Nanobody designs against a Guillardia theta Rotatin N-terminal domain-containing protein

The target was the Rotatin N-terminal domain-containing protein from Guillardia theta, possibly just one domain of it: MEVSSLVRKLGHESMQIRKHAMSSILFKIKQKLICIPQLWEADLMIFPLLLEWFNYPNAPLQQEVLELVHSICSAYPDAASTFTQVGAIPFFQEMKRHCNIALKECVGSVLNILLSTPRNENLVKDVLIRSKVKGLF

The starting nanobody, numbered sequentially along its chain, was: QVQLQESGGGLVQAGGSLRLSCAASGSIVSKSMMTWYRQAPGKQREWVATMFRIGRTFYASSVEGRFTLSRDNAKNTVYLQMNSLKPEDTAVYYCNLNRNGVQYWGQGTQVTVSS

The predicted pose of the binder on its target:
Amino acid sequence: MEVSSLVRKLGHESMQIRKHAMSSILFKIKQKLICIPQLWEADLMIFPLLLEWFNYPNAPLQQEVLELVHSICSAYPDAASTFTQVGAIPFFQEMKRHCNIALKECVGSVLNILLSTPRNENLVKDVLIRSKVKGLF
Amino acid sequence: QVQLQESGGGLVQAGGSLRLSCAASGSIVSKSMMTWYRQAPGKQREWVATMFRIGRTFYASSVEGRFTLSRDNAKNTVYLQMNSLKPEDTAVYYCNLNRNGVQYWGQGTQVTVSS
């Protein structure tokens, strides 16, 4: 299944479809069948969708998804800055207040990375340039 | 093709209120993340507020308690209610819609807060 199709399914109304899509993404990354940048190369919605995952009650795979967010932010400063541009800092600050102890430590690490990452619009700017050329903007 | 039209900007005295609107040209507001950004001259674009697709909202610390997001899915419109405005809120305000990994931007609406 194409990476772009999997990323879009993270926003599906059905929890079962969201869970299967997330499990497939995590498995493909673990097995090195895809590399992490393919997620946003396929669909920039990956950034808000990874945040929204934690809004669902009793969302499965919370530790694994949070570890993926941590890996993205640690290795890819442009992606960390893009998380900030979609509101990740106040999102994780609120999550840290209410999540269990194991998740608190990882959320805190993600926050430290986000707060220390220089801001840029590199990924967002590329989308705007494409939209402007096509007259969409 | 989604088009966004912002409106509701203008000149207001400090302490005043404005309501910005962002109207989408399709039935997509209920299925999209909606974000407001602002940009003052010579500054980087600043994140203001986000409404996630499930309706949950988050605000930058500089505006929390003063600004409120809402949406009307039937009108395909998102609103930013801005109360207790300060001169520091002076900027061009941009509405952004994220749908299926594609970002759409409006042209911006000027908000000017005089002291």
């Amino acid at each position: 299944m194409e990476v772009s199709s999997l990323v879009r399914k993270l926003g599906h109304e059905s929890m079962q479809i969201r869970k299967h899509a997330m499990s497939s993404i995590l498995f493909k990354i673990k097995q090195k069948l895809i590399c992490i940048p393919q997620l946003w190369e396929a669909d920039l919605m990956i950034f808000p969708l990874l945040l929204e995952w934690f809004n669902y009650p009793n969302a499965p795979l919370q530790q694994e998804v949070l570890e993926l967010v941590h890996s993205i932010c640690s290795a890819y400063p442009d992606a960390a800055s893009t998380f900030t541009q979609v509101g990740a800092i106040p999102f994780f600050q609120e999550m840290k207040r209410h999540c269990n102890i194991a998740l608190k430590e990882c959320v805190g690490s993600v926050l430290n990375i986000l707060l220390s990452t220089p801001r840029n619009e590199n990924l967002v700017k590329d989308v705007l340039i494409r939209s402007k050329v096509k007259g969409l903007f | 093709q989604v088009q966004l039209q912002e409106s509701g900007g203008g000149l207001v005295q400090a302490g005043g209120s404005l309501r910005l609107s962002c109207a989408a040209s399709g039935s997509i507001v209920s299925k999209s993340m909606m974000t407001w950004y602002r940009q003052a001259p010579g500054k980087q674009r600043e994140w203001v507020a986000t409404m996630f697709r499930i309706g949950r909202t988050f605000y930058a610390s500089s505006v929390e308690g003063r600004f409120t997001l809402s949406r009307d899915n039937a009108k395909n419109t998102v609103y930013l209610q801005m109360n207790s405005l300060k001169p520091e809120d002076t900027a061009v305000y941009y509405c952004n819609l994220n749908r299926n990994g594609v970002q759409y931007w409006g042209q911006g609406t000027q908000v000017t807060v005089s002291s």

All structures and outcomes described here were predicted by computation and judged at the binding interface, not measured.

The first design, R53E in the binder's CDR2, came out behind the starting nanobody in the prediction. The arginine had formed a salt bridge with target E52 and hydrogen bonds to target Y56 and the backbone of target G11, while its own backbone also bonded to E52. With glutamate there, the binder could not be placed reliably, so there were no new contacts to read. A shorter, acidic side chain would probably lose those side-chain bonds and face a like charge on target E52.

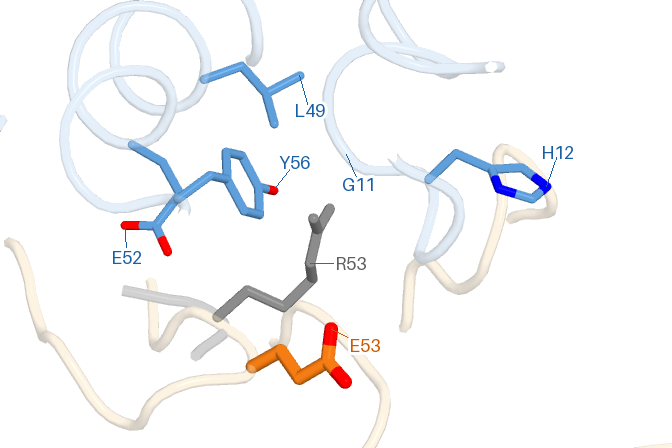
R53E is shown near target G11, E52 and Y56, with the old side chain in gray, the new one in orange and target residues in blue. The close-ups each come from a single predicted structure, whose polar contacts are dashed; only those that persist from model to model count as bonds in the text.

R53K was also expected to hurt relative to the start. Lysine kept the positive charge, yet the binding position was again uncertain. Charge alone therefore seemed insufficient. Arginine's broad guanidinium group can donate hydrogen bonds in several directions, and a single amine may have been unable to serve target G11, E52 and Y56 together. The arginine stayed.

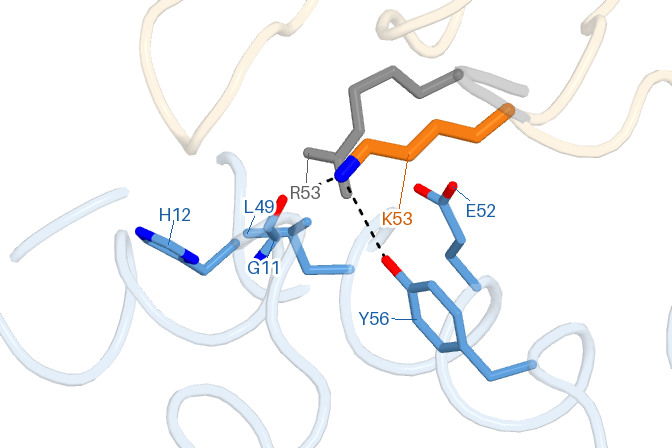
R53K is shown with target G11, H12, E52 and Y56.

With R56N, further along CDR2, the design came out ahead in the prediction. Arginine had hydrogen bonded to target N55, and asparagine did the same, so the contacts did not explain the gain. One possibility is that a short, neutral amide made the bond without having to immobilize a long, charged side chain. This design became the current lead.

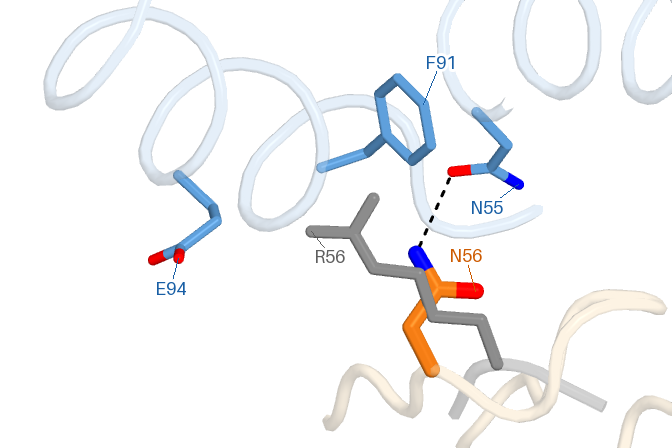
R56N is shown beside target N55, F91 and E94.

Adding a hydroxyl to a CDR2 ring, F52Y, was expected to help a great deal. The phenylalanine had rested against target L51, E52 and F91. Tyrosine kept E52 and F91 but touched N55 in place of L51, and binder M33 gained a contact with target E52. This helical patch mixes hydrophobic and polar side chains, which plausibly suited an aromatic ring with a polar tip, although no hydrogen bond from the hydroxyl was identified. The current lead now carried F52Y and R56N.

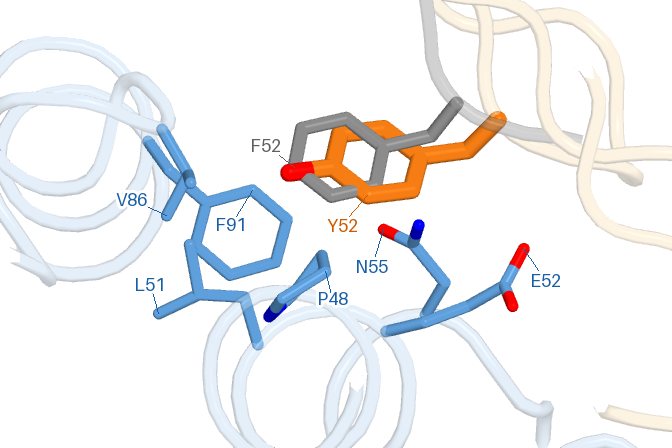
F52Y is shown among target L51, E52, N55 and F91.

The CDR2 pair Y52E and I54L came out far behind the current lead in the prediction. Binder Y52 had lain against target E52, N55 and F91, and binder I54 against N55, but the variant had no dependable docking arrangement. Replacing the ring with an acid next to target E52 looked the likelier culprit, though the two substitutions were not separated and the leucine could have contributed.

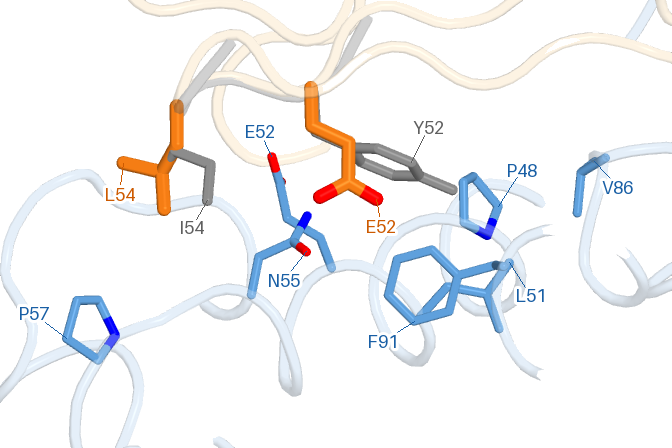
Y52E and I54L are laid onto the earlier design's pose, near target E52, N55 and F91.

Combining Y52F with G101S in CDR3 was expected to hurt badly. The glycine had only grazed target R8, G11 and D43, whereas serine leaned against R8 and hydrogen bonded to its backbone. The restored phenylalanine returned to target L51, E52 and F91. Binder M33 lost its contact with target E52, and binder N100 lost its hydrogen bond to the backbone of target E13. Since exchanging phenylalanine for tyrosine had mattered so much on its own, the reversal probably explained a good part of the drop. The serine's own effect remained unknown.

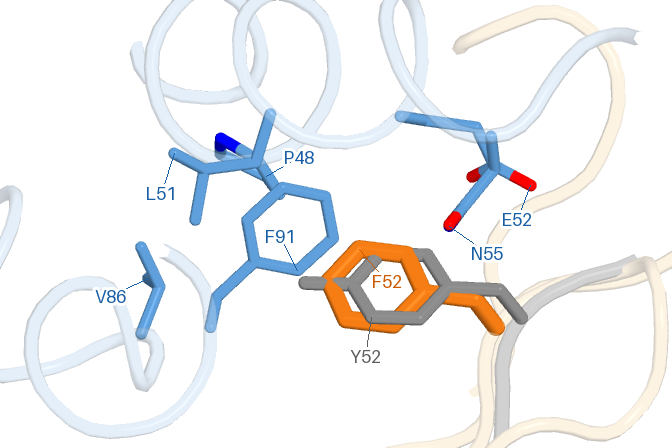
Y52F is shown with target L51, E52, N55 and F91.

The CDR3 substitution Q103W left the design well behind the current lead in the prediction. Glutamine had touched target M45, and tryptophan did so too, finding no additional partner for its much larger ring. Over in CDR2, binder R53 lost its hydrogen bond to target Y56. The indole may have been awkward to accommodate in these surroundings, but the contacts gave little account of so large a loss.

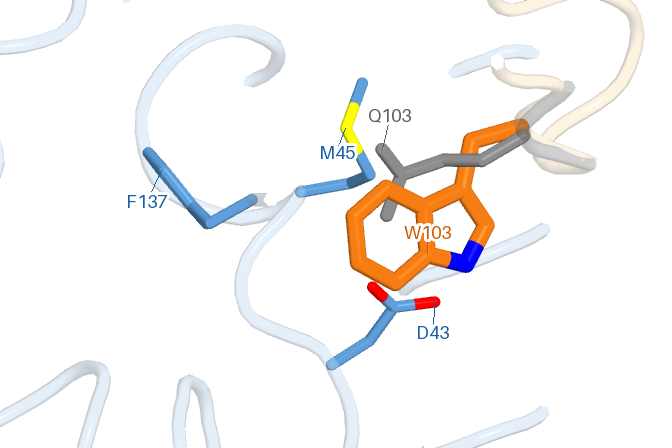
Q103W is shown near target D43, M45 and F137.

Y52L, back in CDR2, was expected to hurt severely. Where tyrosine had met target E52, N55 and F91, leucine gave no trustworthy placement of the binder. Both aromatic residues had supported a defined complex, so hydrophobicity alone was apparently not enough. The site seemed to need the reach and flat face of a ring.

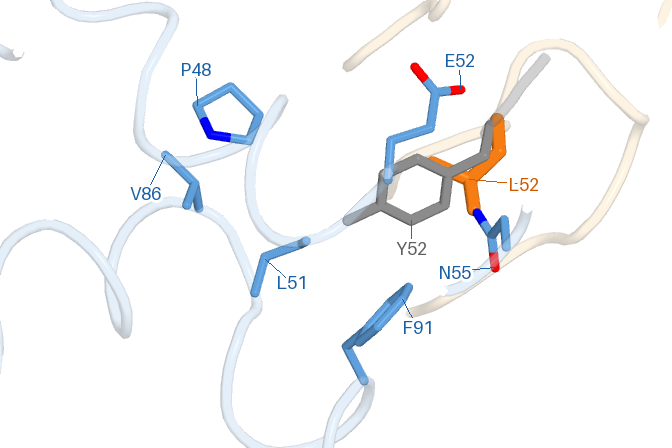
Y52L is laid onto the earlier design's pose, beside target E52, N55 and F91.

Enlarging another CDR2 ring with F58W put the design far behind in the prediction. The phenylalanine had sat against target P90, F91 and E94, and with tryptophan the docking became uncertain. Proline and phenylalanine make good partners for an aromatic ring, but this helical surface may have had room only for the smaller one.

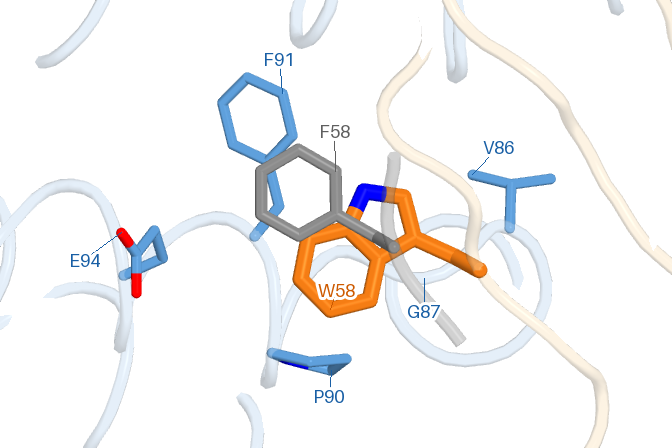
F58W is shown with target P90, F91 and E94.

In CDR1, M33L was expected to hurt substantially. Methionine had reached both target P48 and E52, while leucine touched only P48. Binder Y52 picked up a contact with target L51, which evidently did not compensate. The longer, unbranched methionine probably followed the helix surface in a way that leucine could not. The current lead still carried only F52Y and R56N.

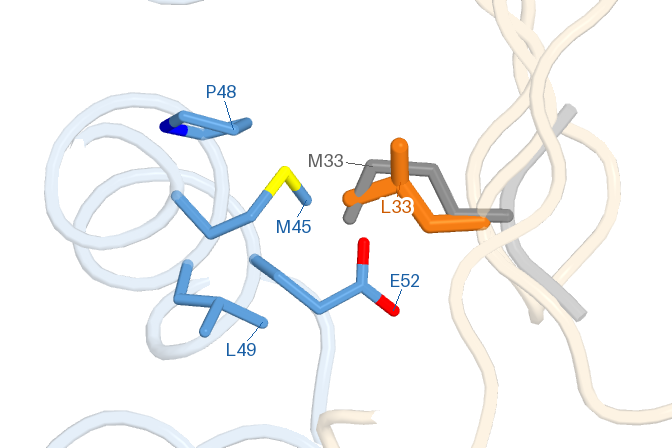
M33L is shown near target M45, P48, L49 and E52.

A design joining R53E to the CDR3 substitution N100I came out far behind in the prediction. In the current lead, binder R53 hydrogen bonded to target Y56 and to the backbones of G11 and H12, and used its own backbone to bond to E52. It no longer made the salt bridge and lay near the like charge of target R18. Binder N100 bonded to the backbone of target E13. The variant could not be positioned with any certainty. Glutamate might have complemented R18, but it cannot donate side-chain hydrogen bonds as arginine does, and neither can isoleucine. R53E had already fared poorly alone, so the share due to N100I was unclear.

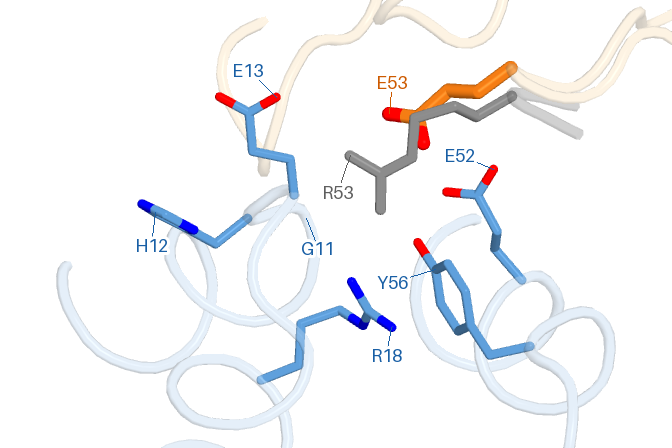
R53E is laid onto the earlier design's pose, with target G11, H12, R18, E52 and Y56.

Y59E, in CDR2, was expected to hurt considerably. Both the tyrosine and the glutamate only brushed target P90, and the differences appeared elsewhere. Binder W47 lost contact with P90, binder M33 lost target E52, and binder Y52 gained target L51. The tyrosine may therefore have helped to position its neighbors, contributing from the edge of the interface.

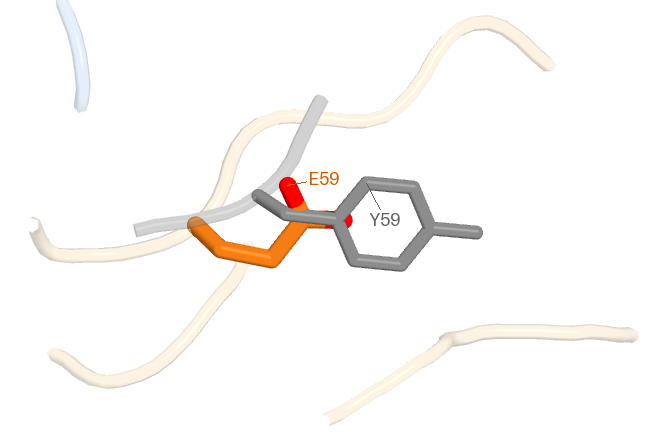
Y59E is shown, with no target residue close enough to be drawn.

Y52L together with N56H, both in CDR2, finished far behind the current lead in the prediction. Tyrosine had supplied the contacts with target E52, N55 and F91, and asparagine the hydrogen bond to N55. No reliable complex emerged once they were replaced. Y52L alone had done the same, so this design said little about histidine, except that it did not rescue the leucine.

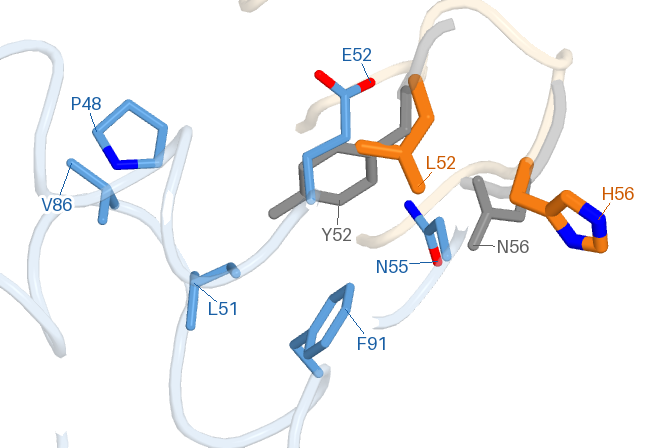
Y52L and N56H are laid onto the earlier design's pose, near target E52, N55 and F91.

Y52S, which kept a hydroxyl but removed the ring, was expected to do serious harm. The tyrosine's contacts with target E52, N55 and F91 gave way to an unresolved binding position. Serine was presumably far too short to span that patch. Taken with the leucine and phenylalanine results, this suggested that the ring was the basic requirement and that the hydroxyl paid off when carried at its tip.

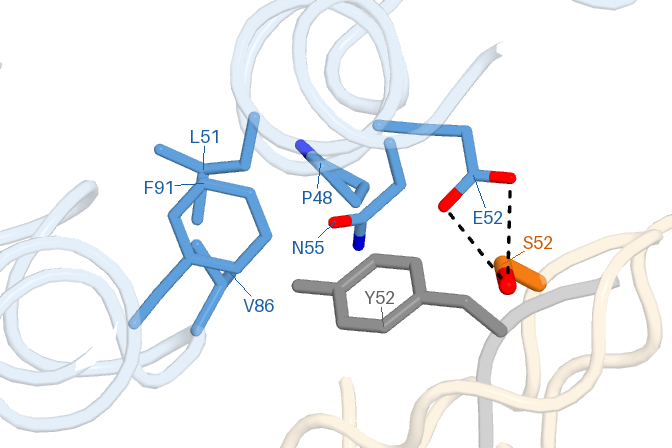
Y52S is shown among target L51, E52, N55 and F91.

The CDR3 pair N98L and Q103W came out ahead of the current lead in the prediction. Asparagine had touched only target M45, whereas leucine reached both M45 and L49, matching a hydrophobic side chain to a hydrophobic stretch of helix. The tryptophan kept M45, added target F137 and hydrogen bonded to target D43. Binder R53 lost its hydrogen bonds to target Y56 and the G11 backbone, so the loss of the Y56 bond was unlikely to be the whole explanation for Q103W's earlier result. Leucine may have let the indole settle more favorably. However, N98L was never tried alone, and it could equally have supplied the gain despite the tryptophan. Both substitutions were kept.

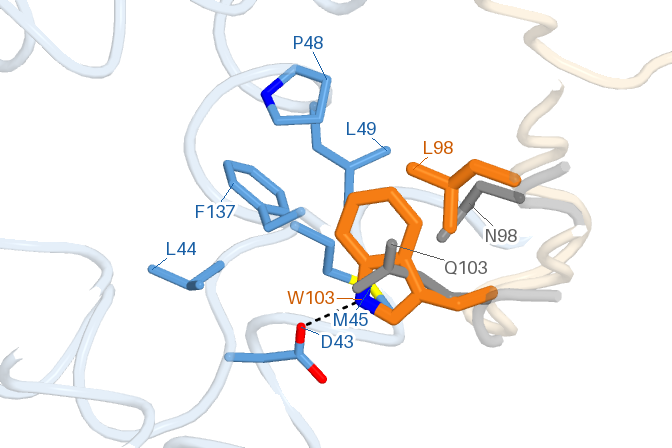
N98L and Q103W are shown with target D43, M45, L49 and F137.

That design was the best overall. It carried F52Y, R56N, N98L and Q103W, had a confidently modelled interface, and came out far ahead of the start in the prediction.

Its sequence was: QVQLQESGGGLVQAGGSLRLSCAASGSIVSKSMMTWYRQAPGKQREWVATMYRIGNTFYASSVEGRFTLSRDNAKNTVYLQMNSLKPEDTAVYYCNLLRNGVWYWGQGTQVTVSS

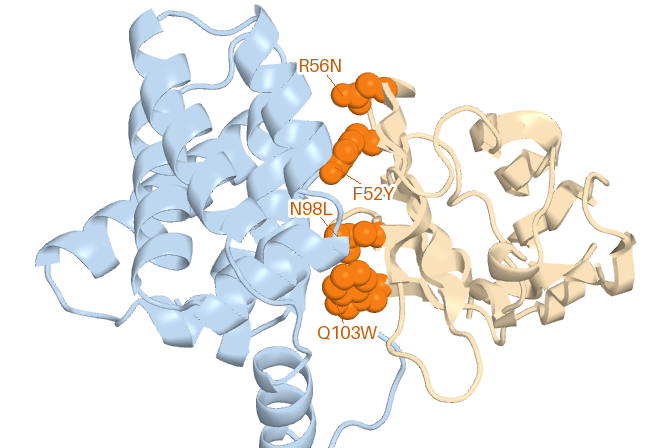
The whole final complex is shown with the target in pale blue, the binder in pale orange and the side chains that differ from the start as orange spheres.

Against this target, the predictions favored an interface built around CDR2. They preferred tyrosine at binder position 52 against target E52 and F91, phenylalanine at 58 against target P90, F91 and E94, and asparagine at 56 to bond with target N55. Arginine was preferred at 53, although its partners shifted between designs. Outside CDR2, they favored a flexible methionine at 33 across target P48 and E52, and leucine at 98 paired with tryptophan at 103 around target M45. Binder R99 and N100 engaged target E13 through polar contacts. Framework W47 lay against target Q85 to G87 and P90, and framework R45 and W105 against target L136 and F137, though these framework positions were never varied.

The predictions disfavored removing the ring or its hydroxyl at binder position 52, putting lysine or glutamate at 53, enlarging the ring at 58, shortening 33 to leucine, placing glutamate at 59, and introducing tryptophan at 103 without leucine at 98. Even conservative substitutions could be costly, which suggested that side-chain shape and neighboring residues mattered here as much as broad chemical class.